The target was NrdH-redoxin from Planococcaceae.

Target sequence: MKLDITIYSTSNCGYCELMKSFLQDQNLPYKEVHIGNDPDVAQFLMQKTGRLGAPQTSINGEWVLGYDPNTASRIINRFKRFS

Starting binder sequence: MKEKIKKMRKAAREVVRLVRKAIKKRPEYKGRIEPLKEHEDGSATYKVFMKGKPEPVTIDMNIDSEQLVKLFSIVIAKLIFPNLSKEEIKKLLQ

Predicted structure:
């Protein structure tokens, strides 16, 4: 089962770096989208999760808010069972 | 770490101040933003009230950089002023 992982991040975000390190330690490739100065990205996140901030990580459409490796692991392991 | 949380709360209060400034400029929209809870990690939850909606929207705001103040102000203001363009909203926030 392929994992489609996207992390939404900001500049100077320590928890974003921790979440990326977690994914890297799991050897999981991911895409990174910077919220930057783009209100459309932030609006999209708010509509999906109700949260303005970073990091927010989508794993096959399921969301992990902030740095939460336990939740991320549960989601990842669920999808691995279908491979 | 207490200094980071103080900066995060200061940034969130600046977002609220900017949004309230915009609300005062266009009172016919009957917008309101109210604090609900501050969390130990420096994030905060707010209720955003909009004209014509019986229930407020609950927003969890985690601002770990002052660079996000303008960006998040625009996003929240777009909820309150849904018919205004991004450019018009930016003017209200000035």
């Amino acid at each position: 089962m392929k994992l489609d992982i996207t992390i939404y991040s900001t500049s100077n975000c320590g928890y974003c770096e921790l979440m990326k390190s977690f994914l890297q330690d799991q050897n999981l490739p991911y895409k990174e989208v910077h919220i930057g100065n783009d209100p459309d990205v932030a609006q999209f996140l708010m509509q999906k999760t109700g949260r303005l901030g970073a990091p927010q990580t989508s794993i096959n459409g399921e969301w992990v808010l902030g740095y939460d490796p336990n939740t991320a692991s549960r989601i990842i392991n669920r999808f691995k069972r279908f491979s | 770490m207490k200094e980071k949380i103080k900066k995060m709360r200061k940034a969130a209060r600046e977002v609220v101040r900017l949004v309230r400034k915009a609300i005062k400029k266009r009172p016919e929209y009957k917008g309101r933003i109210e604090p609900l809870k501050e969390h130990e990690d420096g994030s905060a939850t707010y209720k955003v009230f909009m004209k014509g909606k019986p229930e407020p929207v609950t927003i969890d705001m985690n601002i770990d950089s002052e660079q996000l103040v303008k960006l998040f102000s625009i996003v929240i203001a777009k909820l309150i002023f849904p018919n205004l363009s991004k450019e018009e909203i930016k003017k209200l926030l000035q």

None of these binders was made or assayed, and all structures and binding effects are computed predictions.

The first candidate carried F72L, and its predicted binding deteriorated sharply relative to the starting design. The phenylalanine, in the binder's second helix, had rested against target loop residues L52 and G53. With the smaller leucine, the binder could not be placed reliably on the target, which suggested that the ring helped to seat it. F72 was retained.

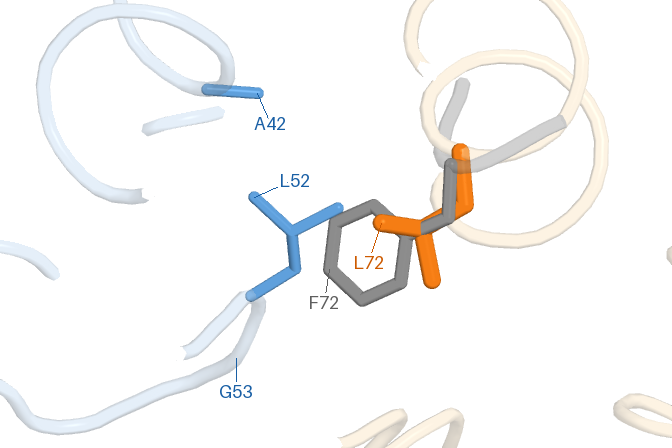
F72L beside target A42, L52 and G53, with the old side chain in gray, the new one in orange and target residues in blue. Each close-up shows one of several predicted models, with close polar atoms joined by dashes; the text counts only contacts that most of the models share.

With L68I in the same helix, the binder was predicted to underperform the starting design. Leucine had lain against target T10, whereas isoleucine only grazed T10 and G36. The two side chains are isomers, so branching nearer the backbone probably spoiled the fit. Binder V75 also lost contact with target Q43, and leucine stayed.

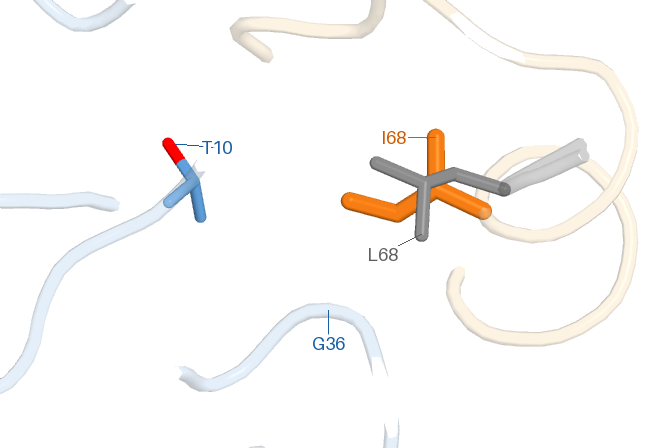
L68I near target T10 and G36, with the old binder superimposed on the new pose.

Introducing L71V, also in the second helix, gave tighter predicted binding. Leucine had touched target N37, D38 and P39, where a loop enters a helix, and valine kept only N37 and P39. The shorter side chain may have let the binder settle differently: its N62 gained a hydrogen bond to the target A54 backbone, and its D64 one to target T10. Some packing elsewhere was lost, as was the salt bridge from binder D60 to target R51. This candidate became the working design.

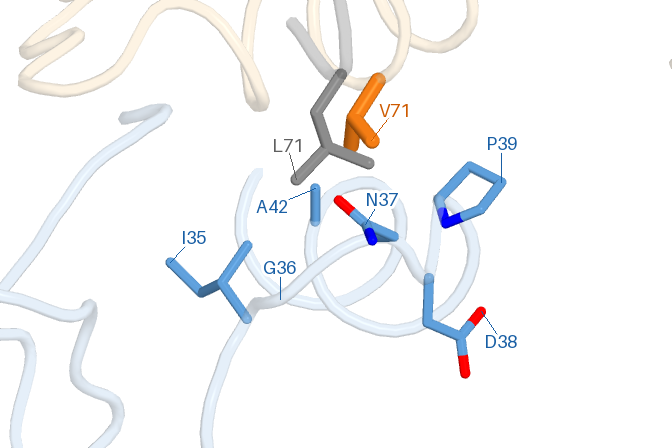
L71V with target residues I35 through P39 and A42.

When the binder took on V71M, its modelled engagement with the target was impaired. Methionine reached beyond target N37 and P39 to D38 and A42, and the salt bridge to target R51 returned, but binder F72 lost contact with A42. The long side chain may have competed with its neighbour for space. Valine was kept.

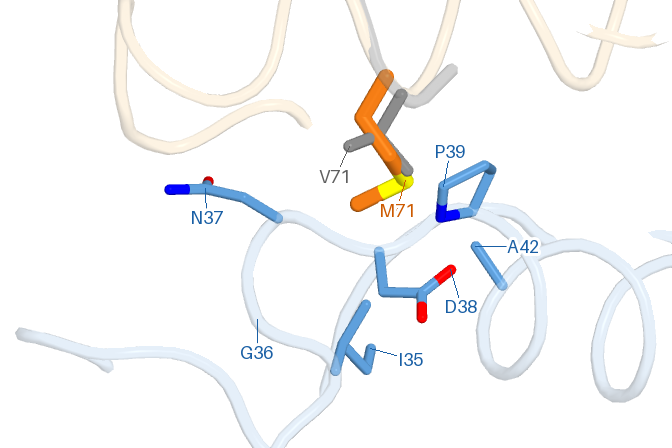
V71M alongside target N37, D38, P39 and A42.

For D64N/K86F, the binding outlook was predicted to be positive, and both substitutions entered the working design. In the binder's third helix, lysine had touched target P39 and formed a salt bridge with D40; phenylalanine instead spread across P39, D40 and Q43. At binder loop position 64, the hydrogen bond to target T10 gave way to glancing contact with T10 and C13. Broader nonpolar contact may have outweighed the polar losses, though neither substitution could be credited alone.

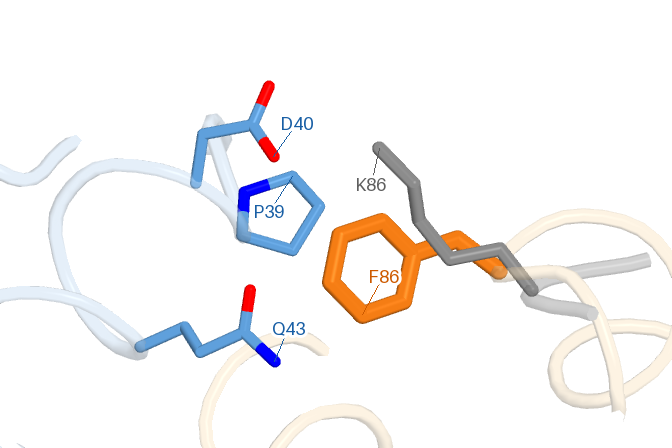
K86F with target P39, D40 and Q43.

The next candidate carried M61F/F86K, and predicted binding deteriorated greatly relative to the working design. Phenylalanine in the binder's third strand met target L52 more fully than methionine had. Lysine at 86, however, gave up the ring's contacts with target D40 and Q43 and scarcely reached P39, while binder V75 lost target L52. The result was consistent with a useful role for F86, although either substitution could have done the harm. Neither was kept.

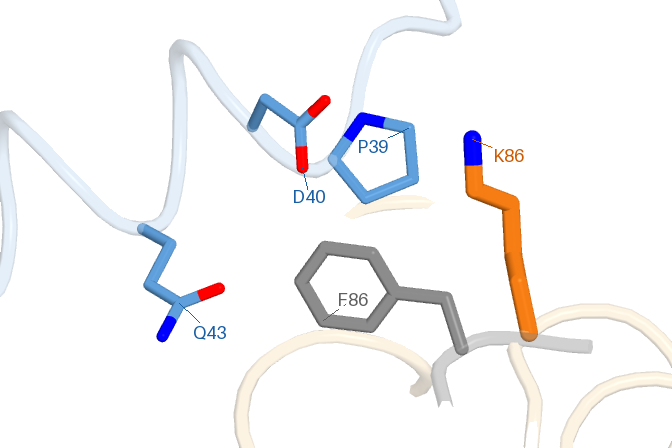
F86K with target P39, D40 and Q43.

With F72Y in place, the binder fell far short of the working design in predicted binding. Tyrosine preserved the ring's contacts with target L52 and G53 and added hydrogen bonds to their backbone, but binder V75 lost contact with L52. A buried hydroxyl must shed its water, and the new bonds may not have repaid that cost and the disturbed packing. Phenylalanine remained.

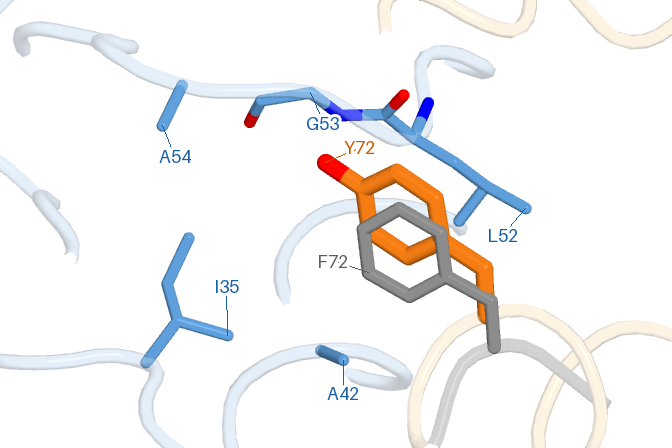
F72Y among target I35, A42, L52, G53 and A54.

Introducing V71L left predicted binding about steady. Valine in this background touched only target N37, while leucine also reached D38, P39 and A42, to no evident benefit. Valine's earlier advantage thus seemed to depend on the surrounding sequence. The working design kept V71.

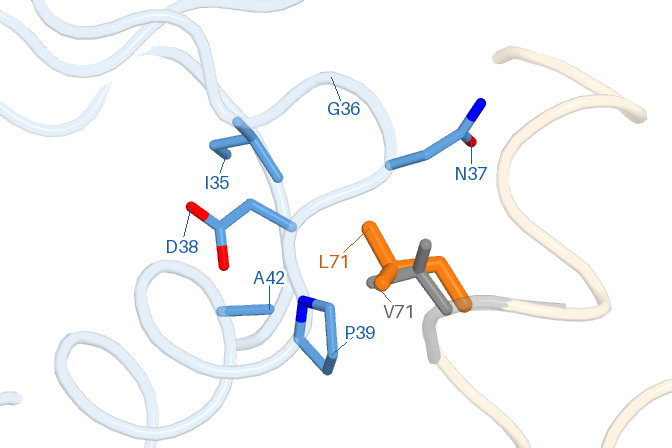
V71L beside target N37, D38, P39 and A42.

When the binder took on D60S, its modelled engagement was enhanced, and the substitution was carried forward. This third-strand position formed backbone-to-backbone hydrogen bonds with target G50 and L52 both before and after. Serine gave up aspartate's packing against target R51, while binder N62 regained its hydrogen bond to the target A54 backbone. A small, neutral side chain may have let the strand and adjoining loop lie more comfortably along the target.

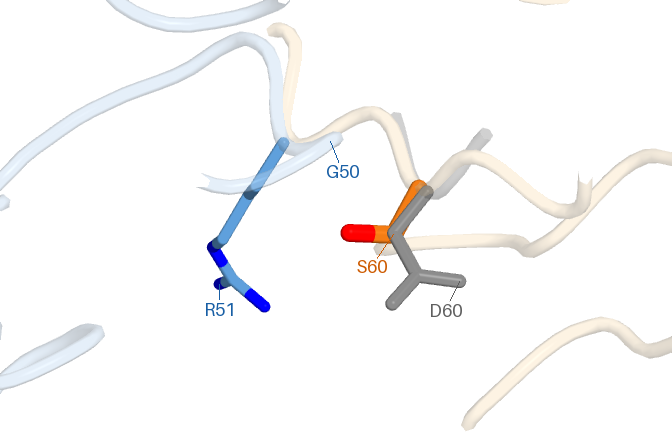
D60S next to target G50 and R51.

For I59T, the computed binding outlook was negative. Like isoleucine, threonine at this third-strand position touched target M46, and it added a hydrogen bond to the target G50 backbone. Binder N62, however, lost its bond to target A54. Exchanging one hydrogen bond for another while offering methionine less nonpolar surface was probably a poor trade, and I59 stayed.

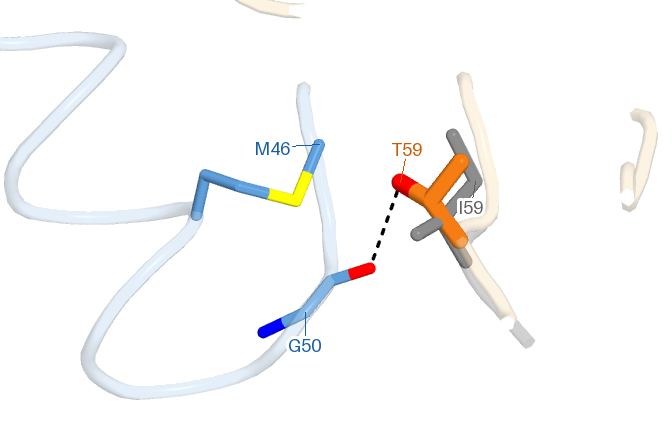
I59T next to target M46 and G50.

In the candidate bearing L68W, predicted binding deteriorated steeply. Tryptophan kept leucine's contact with target T10 and extended to I35 and G36. These contacts did not explain the loss, though the bulky indole may have been hard to accommodate against the target loops. The substitution was dropped.

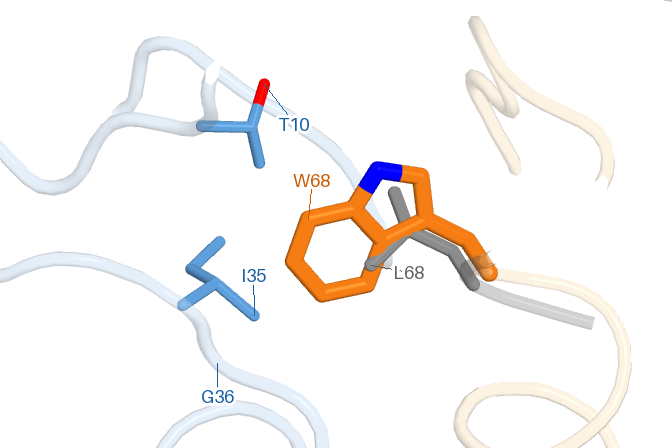
L68W with target T10, I35 and G36.

With V71F in place, the binder was predicted to underperform the working design by a wide margin. Valine had sat against target N37 and P39, but phenylalanine yielded no dependable bound arrangement. A rigid ring was plausibly too large for this site, and valine was retained.

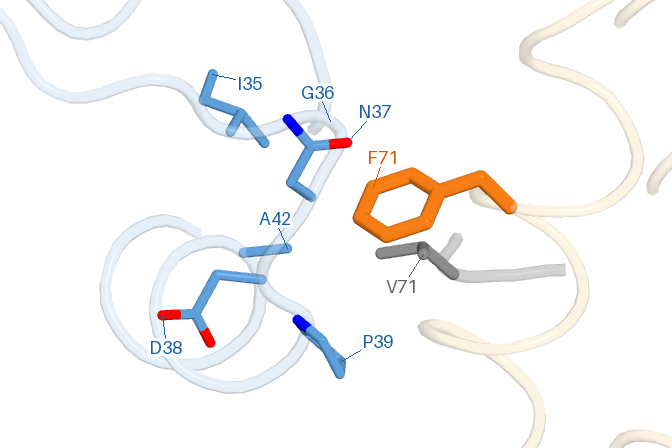
V71F with target residues I35 through P39 and A42.

Introducing I76W in the second helix gave looser predicted binding. Isoleucine had been part of the nonpolar cluster around target L52, whereas tryptophan made no persistent contact with the target. The larger side chain presumably could not occupy the same space, so I76 stayed.

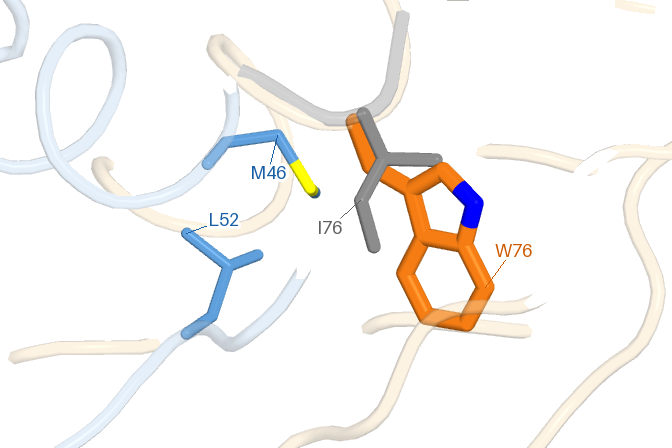
I76W near target M46 and L52.

When the binder took on F72M, its modelled engagement was severely impaired. Phenylalanine had spanned target A42, L52 and G53, and methionine held only L52. Binder V75 also lost target P39 and L52, and binder N62 its bond to target A54. A flexible chain apparently could not replace the flat ring in supporting the surrounding interface, and F72 was kept.

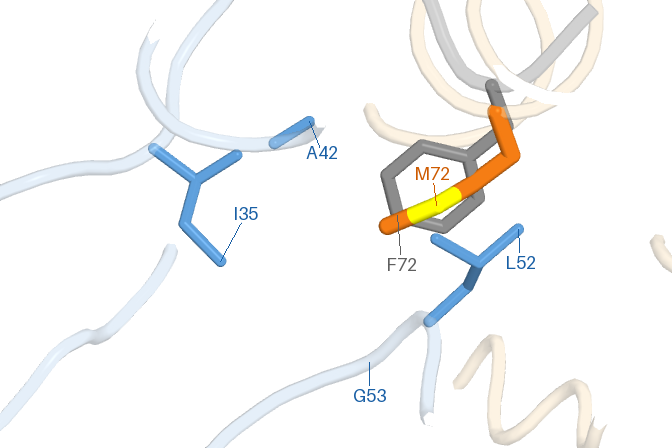
F72M among target I35, A42, L52 and G53.

For S60D/F86Y, the predicted binding outlook was strongly negative. Aspartate kept the backbone pairing and formed a salt bridge with target R51. Tyrosine stayed against target P39 but replaced packing against Q43 with hydrogen bonds to D40 and Q43. In the binder loop, N64 lost its bond to target T10 and took over the bond to target A54 from N62. The new polar contacts may not have repaid their desolvation, but the separate effects were not resolved, and both substitutions were discarded.

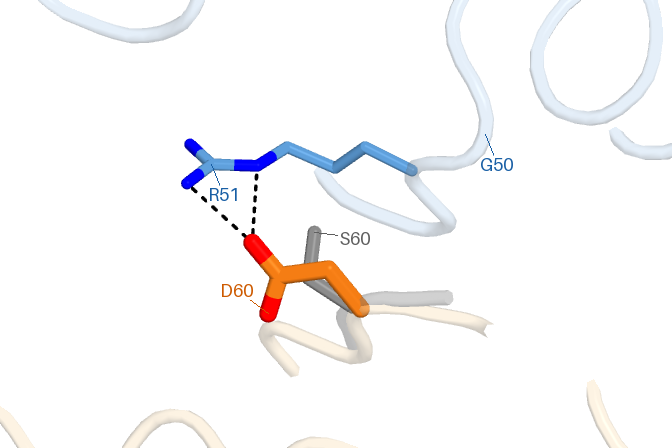
S60D next to target G50 and R51.

In the candidate bearing V71S, predicted binding deteriorated relative to the working design. Serine maintained valine's contacts with target N37 and P39 and added a hydrogen bond to the target G36 backbone. Valine's methyl groups probably suited the proline ring better than a hydroxyl did, and V71 remained.

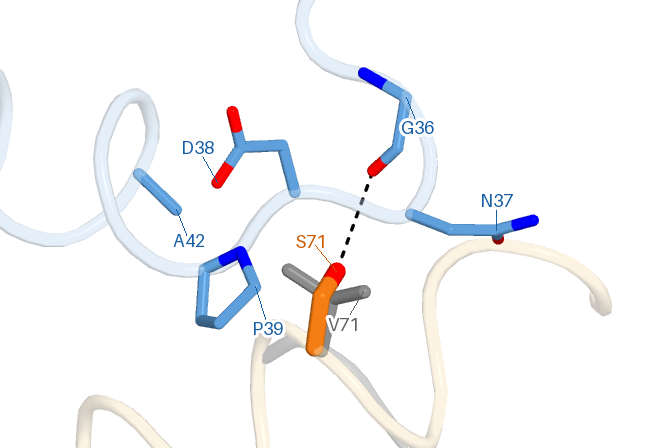
V71S beside target G36, N37, D38, P39 and A42.

The best design overall carried D60S/D64N/L71V/K86F. It was predicted to bind far better than the starting design, and its interface was modelled with confidence.

Final binder sequence: MKEKIKKMRKAAREVVRLVRKAIKKRPEYKGRIEPLKEHEDGSATYKVFMKGKPEPVTISMNINSEQLVKVFSIVIAKLIFPNLSFEEIKKLLQ

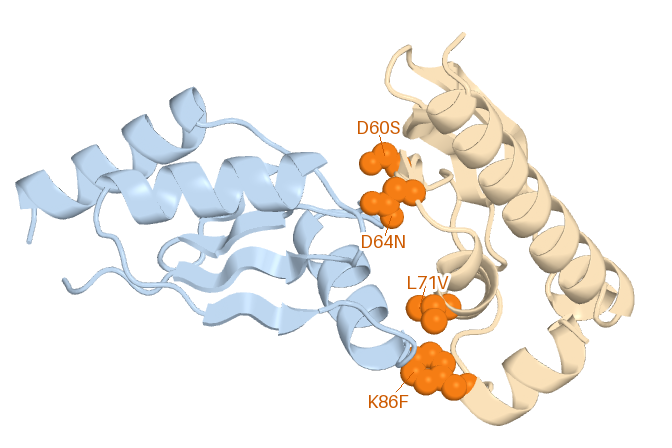
The final complex, with the target in pale blue, the binder in pale orange and side chains that differ from the start as orange spheres.

Taken together, the predictions favored a binder that gathered nonpolar side chains around target L52 and the helix face bearing P39, A42, Q43 and M46. Binder position 72 needed phenylalanine, since leucine, methionine and tyrosine all brought large losses. Leucine was preferred at binder position 68 and isoleucine at 59 and 76. Position 71 suited a modest aliphatic side chain, valine or in one background leucine, over methionine, serine and especially phenylalanine. Binder I74, V75 and L79 completed the nonpolar surface but were never varied. Phenylalanine at binder position 86, lying against target P39 and Q43, was favored on the evidence of paired substitutions only.

The favored polar contacts ran mostly to the target backbone: binder S60, preferred over aspartate, paired with target G50 and L52, and binder N62 with target L52 and A54. Binder N64 also bonded to target T10 in the final model. The predictions argued against tryptophan at binder positions 68 and 76 and against hydroxyl groups at 59, 71 and 72, even where these formed new hydrogen bonds, and they gave no reason to pursue a salt bridge with target R51.